The binder covers a patch of an N-acetyltransferase from Bowmanella where strands meet loops. The strands present aliphatic side chains among charged ones, and the adjoining loops mix polar groups with proline, valine and leucine.

Target sequence: MSIILRAAKPQDAALLSSLALRAKAHWAYSADFMASVEAELTVSSAQLANSDWLCQVAICRGDIVGYALLDTKNPVRWILDAMFVEPKMMGHGVGRRLMAWVKTSMQQKQCLELLIASDPNAESFYLRMGAERIGETPSDSIAGRVLPLLRIKEAADAVE

Starting binder, a 93-residue minibinder: SLYGMEFFYKDEKDLEKKAEEVLEFLGKKNPKSKKKFLEMLEDAMENAKTKKGQKKQVRKAARFLRKNAPELSLKEVLTLADYLQYRIQKANQ

Structure prediction before any mutation:
């Protein structure tokens, strides 16, 4: 199975937003929950055109099957704002490929730390990718909900 | 948003306090690197006017600290980088 990575284009925004909704809904969240998080799952064409955001898409057989979105406003401490994989493509290495791109991008841009406010259902994936849990953080969209806060550090010997 | 700072600092006053604590420690262990970092901070506040230039100054200072201030943990380097970023933003308001 061939996975090709490319930078997202502004015109991908609607497809990425729809993919995020499908991927989130995979975890059997209620309709009320899905409505509450819809805004945070929306990717805009303006966001994709803005250099503060780095976005990579994964393509299989001409279809976008995943994406990762990085908030790089803090040049040395990035936030993984979104990572979603098409449900039928889960377990086929798409997320691993996107995380490899994230780590390579961190190294190339001298980013020291990546923060991830993880969906509980995705925490184990990020831990396997080398993240460590450093606490918890309030959900932006749902009052009273807290999310695992994870961190991936840049490789220690890359400074010199 | 404070660009991820909300995960580590209650508010701007908390960031200032934590950065002052790191600078005090650095001054005791490596006064030359503290002096240079403060020079970089002053220069960035005065001269970094574009977003691209501001990001470049933050990366430069963080790399300087990682190379020349081994006494600082990654967390402490990031505290000073966050502080520099905050100070540049304040200076350009």
């Amino acid at each position: 199975m061939s996975i090709i990575l490319r930078a997202a284009k502004p015109q991908d925004a609607a497809l990425l937003s729809s993919l995020a909704l499908r991927a989130k809904a995979h975890w059997a969240y209620s309709a009320d929950f899905m409505a509450s998080v819809e805004a945070e799952l929306t990717v805009s064409s303006a966001q994709l055109a803005n250099s503060d955001w780095l976005c990579q898409v994964a393509i299989c057989r001409g279809d976008i099957v995943g994406y990762a979105l990085l908030d790089t406003k803090n040049p040395v401490r990035w936030i993984l704002d979104a990572m979603f994989v098409e449900p039928k493509m889960m377990g086929h290495g798409v997320g691993r490929r996107l995380m490899a791109w994230v780590k390579t991008s961190m190294q190339q841009k001298q980013c020291l730390e990546l923060l991830i406010a993880s969906d509980p259902n995705a925490e184990s994936f990020y831990l396997r990718m080398g993240a460590e849990r450093i606490g918890e953080t309030p959900s932006d969209s749902i009052a009273g909900r807290v999310l695992p806060l994870l961190r991936i550090k840049e490789a220690a010997d890359a400074v010199e | 948003s404070l660009y991820g700072m909300e995960f580590f600092y209650k508010d701007e006053k908390d960031l200032e306090k934590k950065a002052e604590e790191v600078l005090e420690f650095l001054g005791k262990k490596n006064p030359k690197s503290k002096k240079k970092f403060l020079e970089m901070l002053e220069d960035a506040m005065e001269n970094a006017k574009t977003k691209k230039g501001q990001k470049k100054q933050v990366r430069k200072a963080a790399r300087f600290l990682r190379k020349n201030a081994p006494e600082l943990s990654l967390k402490e380097v990031l505290t000073l980088a966050d502080y520099l970023q905050y100070r540049i933003q304040k200076a350009n308001q």

All structures and outcomes here come from structure prediction, with no binding measured.

At the start, binder loop residues F7 and F8 lie over the target's strands around L115. Binder helices 3 and 4 meet the target's T72 to R77 stretch and L112, with salt bridges from binder K55 to target D52 and from binder D82 to target R77. Each trial mutates the baseline, the best binder so far, and is compared with it.

## Trial 1: The binder loop

G4->S/F7->Y/F8->Y/Y9->R gives a poorer predicted binder. Binder F7 rests on target I79, L115, T137 and L149, whereas Y7 only grazes the E136, T137 and L149 area. Y8 keeps target L115 but loses R77 and I134, while positions 4 and 9 make little contact either way. Looser loop packing is a plausible cause, and the baseline stays.

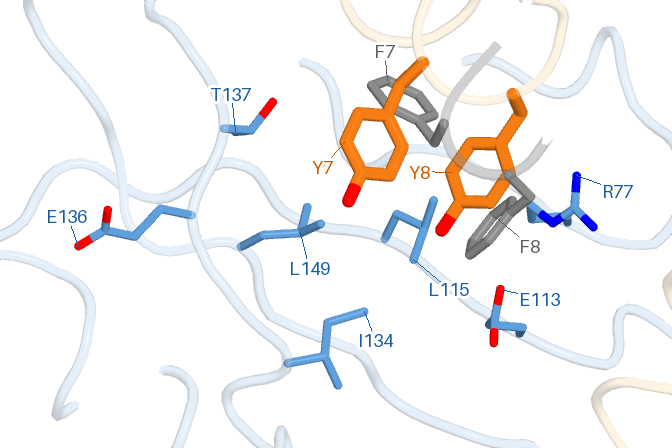
F7->Y and F8->Y near target L115, I134, T137 and L149, with old side chains gray, new ones orange and target residues blue. In every panel, a dashed line is a polar contact in that particular model; the description keeps to bonds found in a majority of the models.

## Trial 2: Positions 7, 8, 63 and 85

F7->D/F8->L/R63->S/Q85->T is predicted to bind worse. Binder D7 leaves the largely nonpolar strand patch, where a carboxylate would be costly to bury, and L8 merely brushes target R77. In helix 4, T85 loses the glutamine's hydrogen bond and packing with target N74. S63, like the arginine, hardly reaches target Q110.

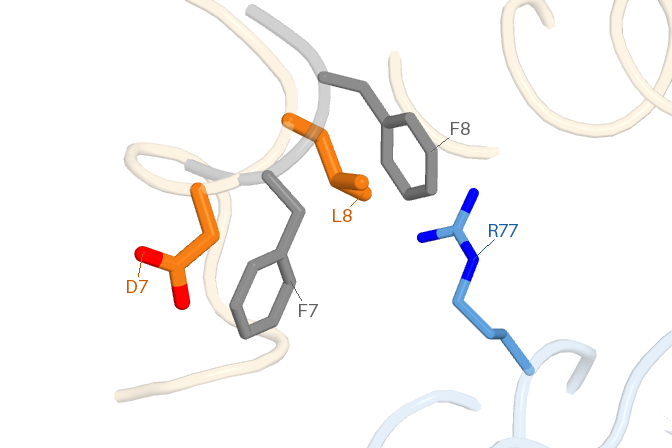
F7->D and F8->L with target R77.

## Trial 3: Positions 63 and 85

The predicted effect of R63->M/Q85->L is positive. In helix 3, M63 settles against target Q110 and L112, where arginine only skimmed Q110, and binder R59 also gains Q110. L85 gives up the hydrogen bond to target N74 but still leans on it. Flexible, nonpolar methionine seems suited to the leucine surface, although the two mutations are not separated. Both are carried forward.

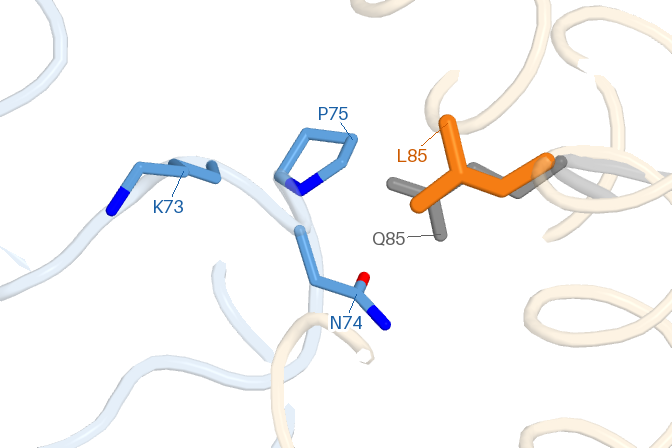
Q85->L beside target K73, N74 and P75.

## Trial 4: Helices 3 and 4

K55->T/L74->R/V77->S/A81->W is a far poorer predicted binder, with no reliable placement on the target. In the baseline, binder K55 pairs with target D52, hydrogen-bonds to the T72 backbone and lies along K73 and P75, a reach that threonine lacks. Binder L74 sits against target L112 and K153, where arginine would bring like charges together. Either change could matter, as could those at the lightly contacting positions 77 and 81.

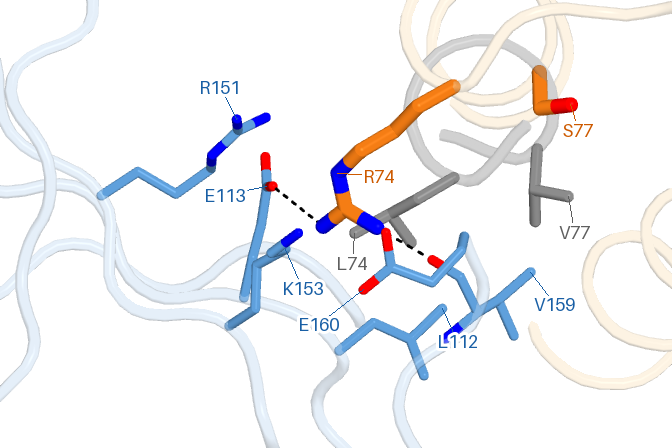
L74->R and V77->S near target L112, E113, R151 and K153.

## Trial 5: Positions 52 and 53

K52->A/G53->E leaves predicted binding about the same. Neither helix 3 position holds a lasting contact with the target before or after, which probably explains the indifference. The baseline is kept.

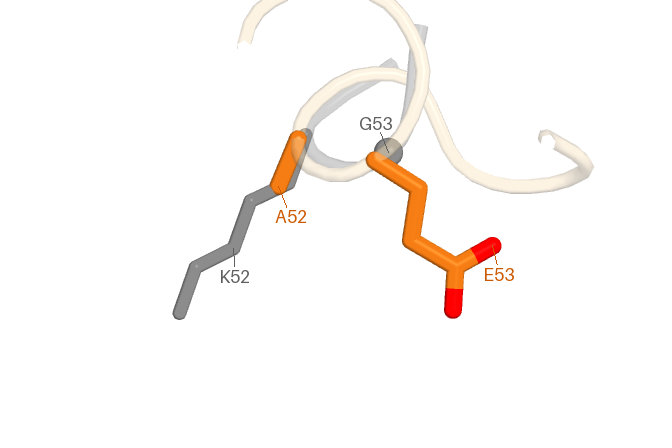
K52->A and G53->E, with no target residue close enough to draw.

## Trial 6: Aromatics on helix 4

With G4->V/L74->Y/L78->W/A81->Y, the design is predicted to bind much worse. Binder L78 fits among target V76, R77, L112 and E113. W78 moves toward L115 and I134 and hydrogen-bonds to E113, while Y74 trades target L112 and K153 for I134 and R151. Y81 meets target V76, and V4 makes little contact. The binder shifts, and its K55 loses the T72 backbone bond, suggesting that the rings find their new contacts at the expense of the original fit.

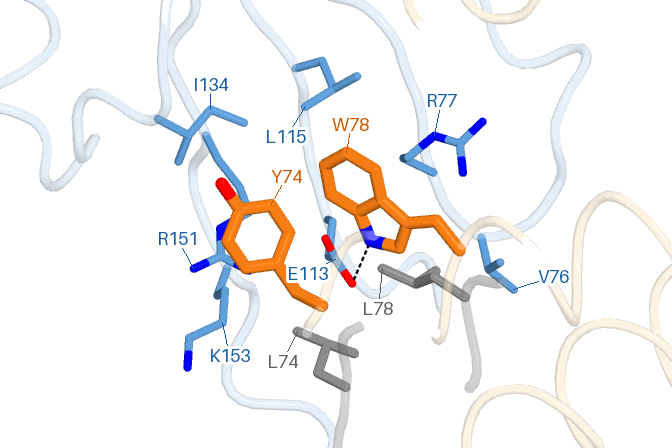
L78->W and L74->Y among target V76, R77, E113, L115, I134 and R151.

## Trial 7: Positions 3 and 51

Y3->F/K51->R has an essentially neutral predicted effect. Binder F3 loses the tyrosine's contact with target K73, R51 preserves the lysine's salt bridge to target D52, and binder A62 gains target V76. The K73 contact may be worth little, or its loss may be offset. Neither mutation is kept.

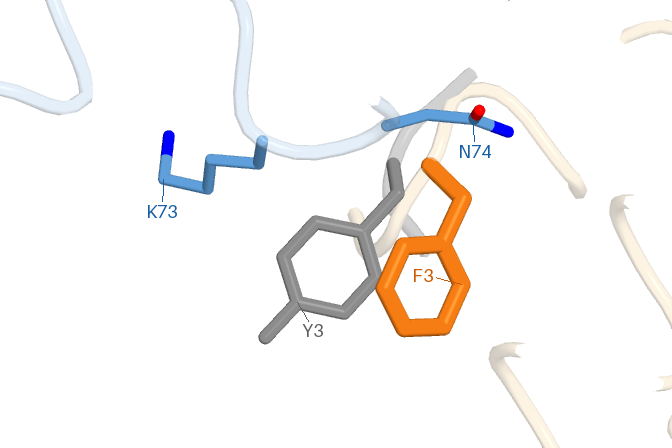
Y3->F beside target K73 and N74.

## Trial 8: Positions 7, 45, 63 and 85

F7->Y/M45->E/M63->R/L85->F has a negative predicted effect. Binder Y7 loses target I79, and R63 gives up the methionine's packing on Q110 and L112. Binder R59 and R66 lose their contacts with that same pair. F85 spreads over target K73, N74 and P75, and position 45 stays out of contact. The weakened fit of helix 3 is a likely contributor.

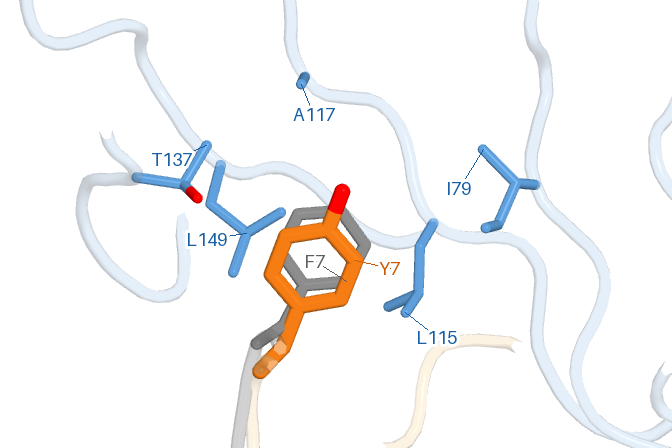
F7->Y near target I79, L115, T137 and L149.

## Trial 9: Positions 8, 63, 66 and 81

F8->L/M63->E/R66->E/A81->P yields a much poorer predicted binder. Binder L8 loses target I134, and E63 loses L112 and scarcely reaches Q110. E66 still touches target L112, but with its charge reversed. P81 makes no lasting contact and may distort helix 4, since proline cannot donate a backbone hydrogen bond.

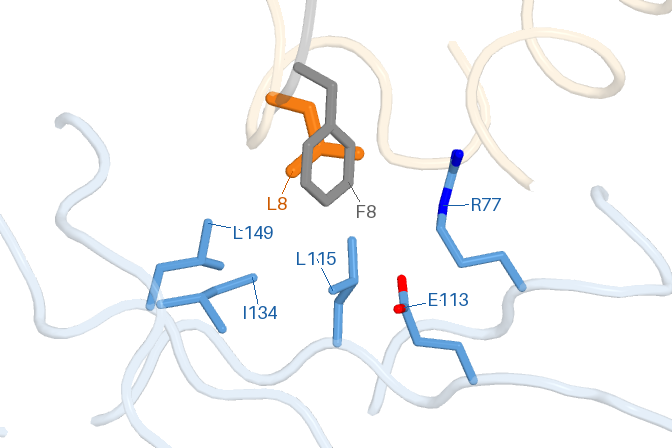
F8->L near target R77, L115 and I134.

## Trial 10: Positions 7, 8, 56 and 82

F7->L/F8->V/K56->E/D82->A is predicted to bind better. Binder L7 keeps the phenylalanine's partners, target I79, L115, T137 and L149, so this patch does not require a ring. V8 only brushes target R77 and L115, A82 gives up the aspartate's bonds to N74 and R77, and position 56 stays out of contact. Binder A62 gains target V76, but the contacts, mostly losses, do not explain the improvement. All four mutations enter the baseline.

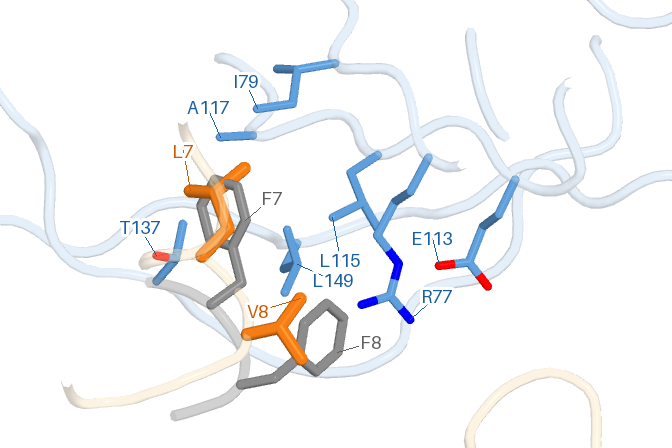
F7->L and F8->V over target R77, I79, L115, T137 and L149.

## Trial 11: Positions 63 and 66

The predicted effect of M63->E/R66->Y is strongly negative, and no dependable complex emerges. Binder M63 and R66 both rest on target L112 in the baseline. Glutamate puts a charge against that nonpolar surface, and tyrosine replaces a flexible chain with a rigid ring. Either could unseat helix 3.

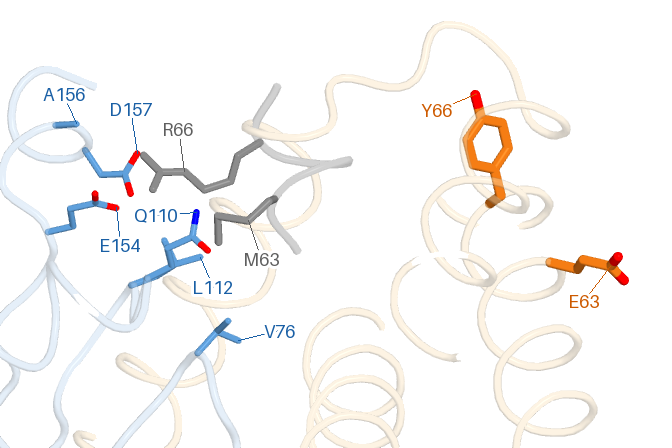
M63->E and R66->Y near target Q110, L112, E154 and D157.

## Trial 12: Positions 59, 75, 76 and 89

R59->T/K75->D/E76->Q/Q89->A makes a better predicted binder. T59 retains packing on target V76 and Q110 but loses the arginine's hydrogen bond to the K109 backbone. In helix 4, D75 forms a salt bridge with target R151 where lysine had no steady partner, though it also approaches the like-charged E113. Positions 76 and 89 remain out of contact. The new ion pair may contribute, and the whole set is carried forward.

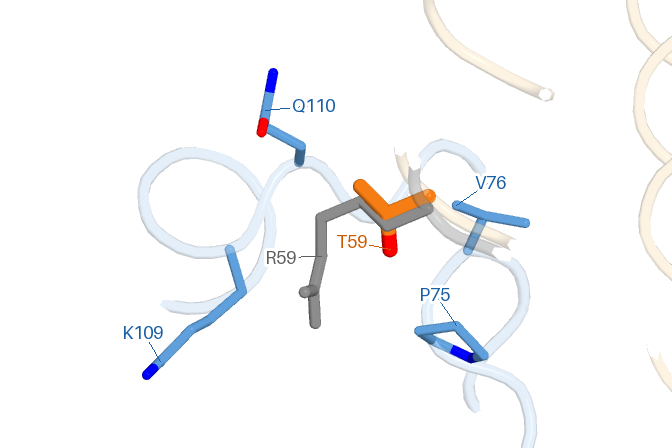
R59->T beside target P75, V76, K109 and Q110.

## Trial 13: Positions 8, 34, 59 and 84

Predicted binding is worse for V8->F/K34->R/T59->R/L84->M. Binder F8 extends from target R77 to L115 and I134, and R59 adds target P75, while positions 34 and 84 stay clear of the target. However, binder L7 loses target I79. The larger neighbor may disturb its seating, so added contacts need not mean a better fit.

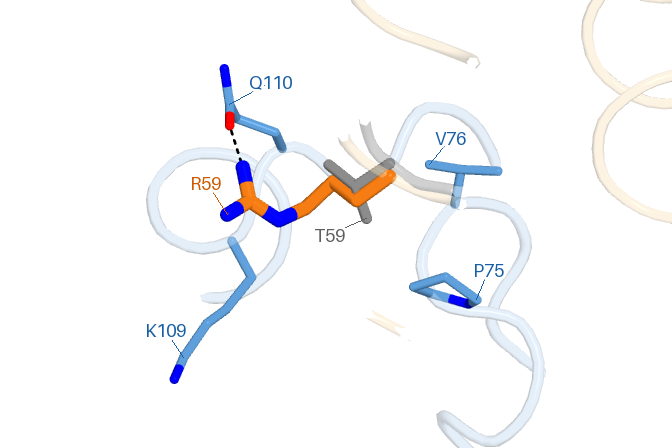
T59->R beside target P75, V76, K109 and Q110.

## Trial 14: Charges at 8 and 63

V8->D/M63->R is a poorer predicted binder. Binder D8 forms a salt bridge with target R77. R63 hydrogen-bonds to target Q110, and both it and binder R66 pair with target E154. Yet position 63 leaves L112, and binder T59 loses Q110. These ion pairs, which must compete with water, apparently fail to repay the lost packing.

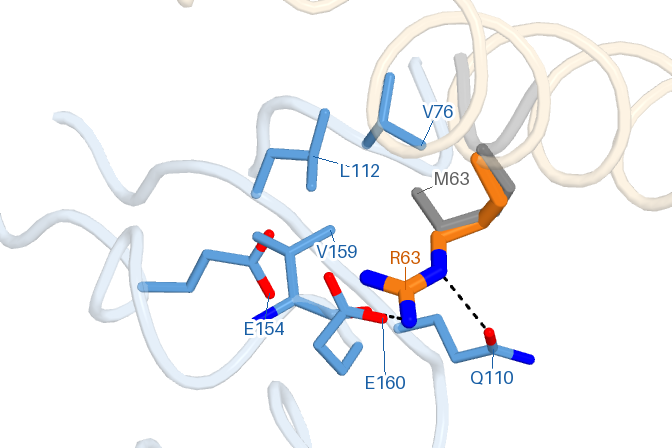
M63->R near target Q110, L112 and E154.

## Trial 15: Positions 7, 55, 62 and 85

L7->I/K55->A/A62->F/L85->R is predicted to bind far worse, and its position on the target is uncertain. Alanine cannot make binder K55's bonds to target D52 and T72. F62 adds bulk where alanine already meets target V76, R85 brings charge to the N74 contact, and I7 reshapes the side chain over I79 and L115. As in trial 4, losing K55 is a suspect, but it is not isolated.

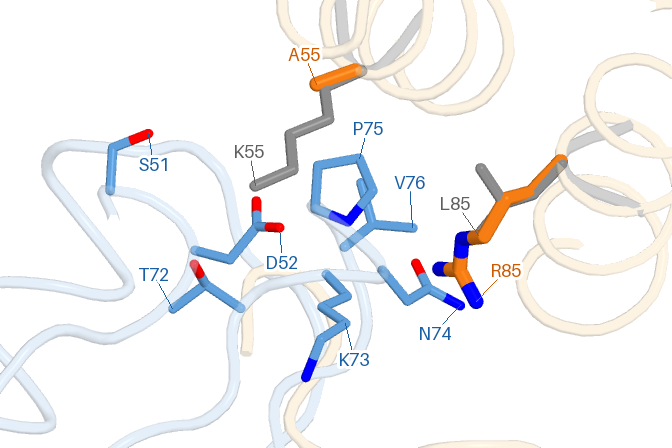
K55->A and L85->R near target D52, T72, K73, N74 and P75.

## Trial 16: Positions 7, 17, 28 and 82

L7->Y/K17->R/K28->E/A82->D changes predicted binding little. Binder Y7 covers the leucine's partners and adds target A117 and L149, so tyrosine can fit here, despite its poorer packing in trials 1 and 8. D82 restores the bonds to target N74 and R77, while binder A62 loses V76. The helix 1 mutations make no contact. With no net gain, the baseline stands.

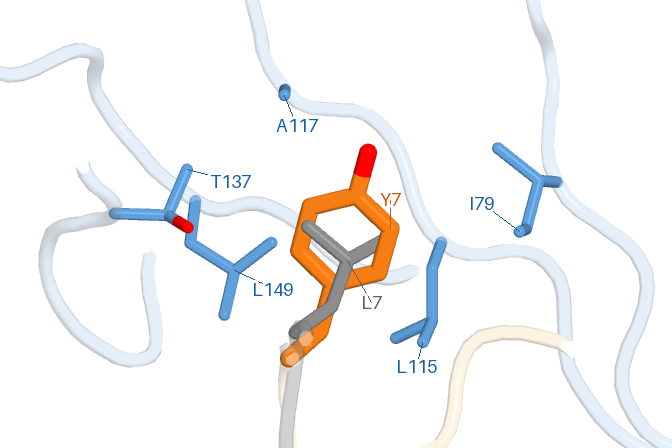
L7->Y over target I79, L115, A117, T137 and L149.

## Trial 17: Positions 3 and 66

Y3->H/R66->I has a large negative predicted effect, leaving no trustworthy binding arrangement. The replaced binder residues contact target K73 and L112, respectively. Since trial 7 tolerates losing the K73 contact, position 66 is the likelier cause, although histidine is not tested alone. Arginine's length or charge may matter there.

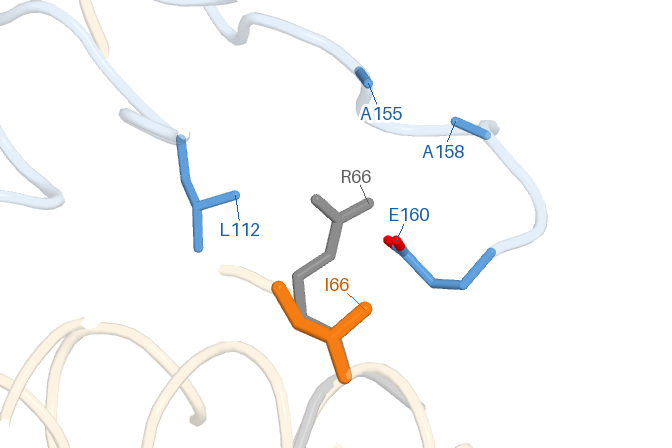
R66->I near target L112, A155, A158 and E160.

## Trial 18: Positions 8, 63, 67 and 78

V8->F/M63->F/K67->I/L78->I is a far poorer predicted binder. Binder F63 keeps target Q110 and L112, F8 adds L115, and I67 gains V159. But I78 loses target V76 and L112, while binder L7, R66 and L85 lose L115, L112 and N74, respectively. Isoleucine branches closer to the backbone than leucine and may fill this central site less well.

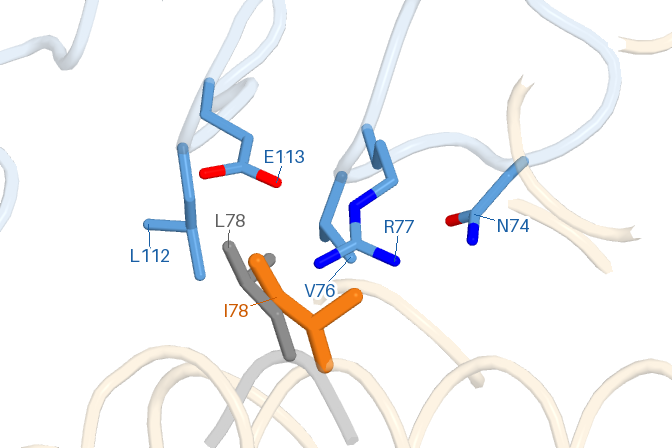
L78->I among target V76, R77, L112 and E113.

## What the target asks of a binder

The best design is the baseline from trial 12, which is predicted to bind far better than the start and has a confidently modelled interface.

Final binder: SLYGMELVYKDEKDLEKKAEEVLEFLGKKNPKSKKKFLEMLEDAMENAKTKKGQKEQVTKAAMFLRKNAPELSLDQVLTLAAYLLYRIAKANQ

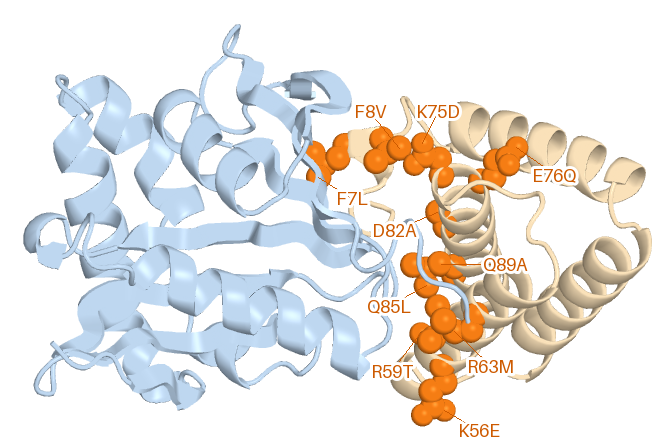
The final complex, with the target pale blue, the binder pale orange and side chains that differ from the start as orange spheres.

Because mutations come in groups, preferences at single positions remain inferences. The predictions favor flexible, nonpolar cover around target V76 and L112, supplied by binder M63, L74 and L78, with small T59 and A62 alongside and L85 against target N74. They favor leucine at binder position 7 over target I79, L115 and T137, with tyrosine tolerated in one setting, and a small valine at position 8.

Among charged binder residues, the predictions favor keeping K55 for target D52 and the T72 backbone, keeping R66 beside target L112, and placing D75 near target R151. Salt bridges to target R77 appear dispensable. The changes to avoid are those that accompany poorer predicted binding: shortening K55, replacing R66, putting charge at 63 or aspartate at 7 or 8, exchanging the leucines at 74 and 78, and introducing large rings or proline at 81.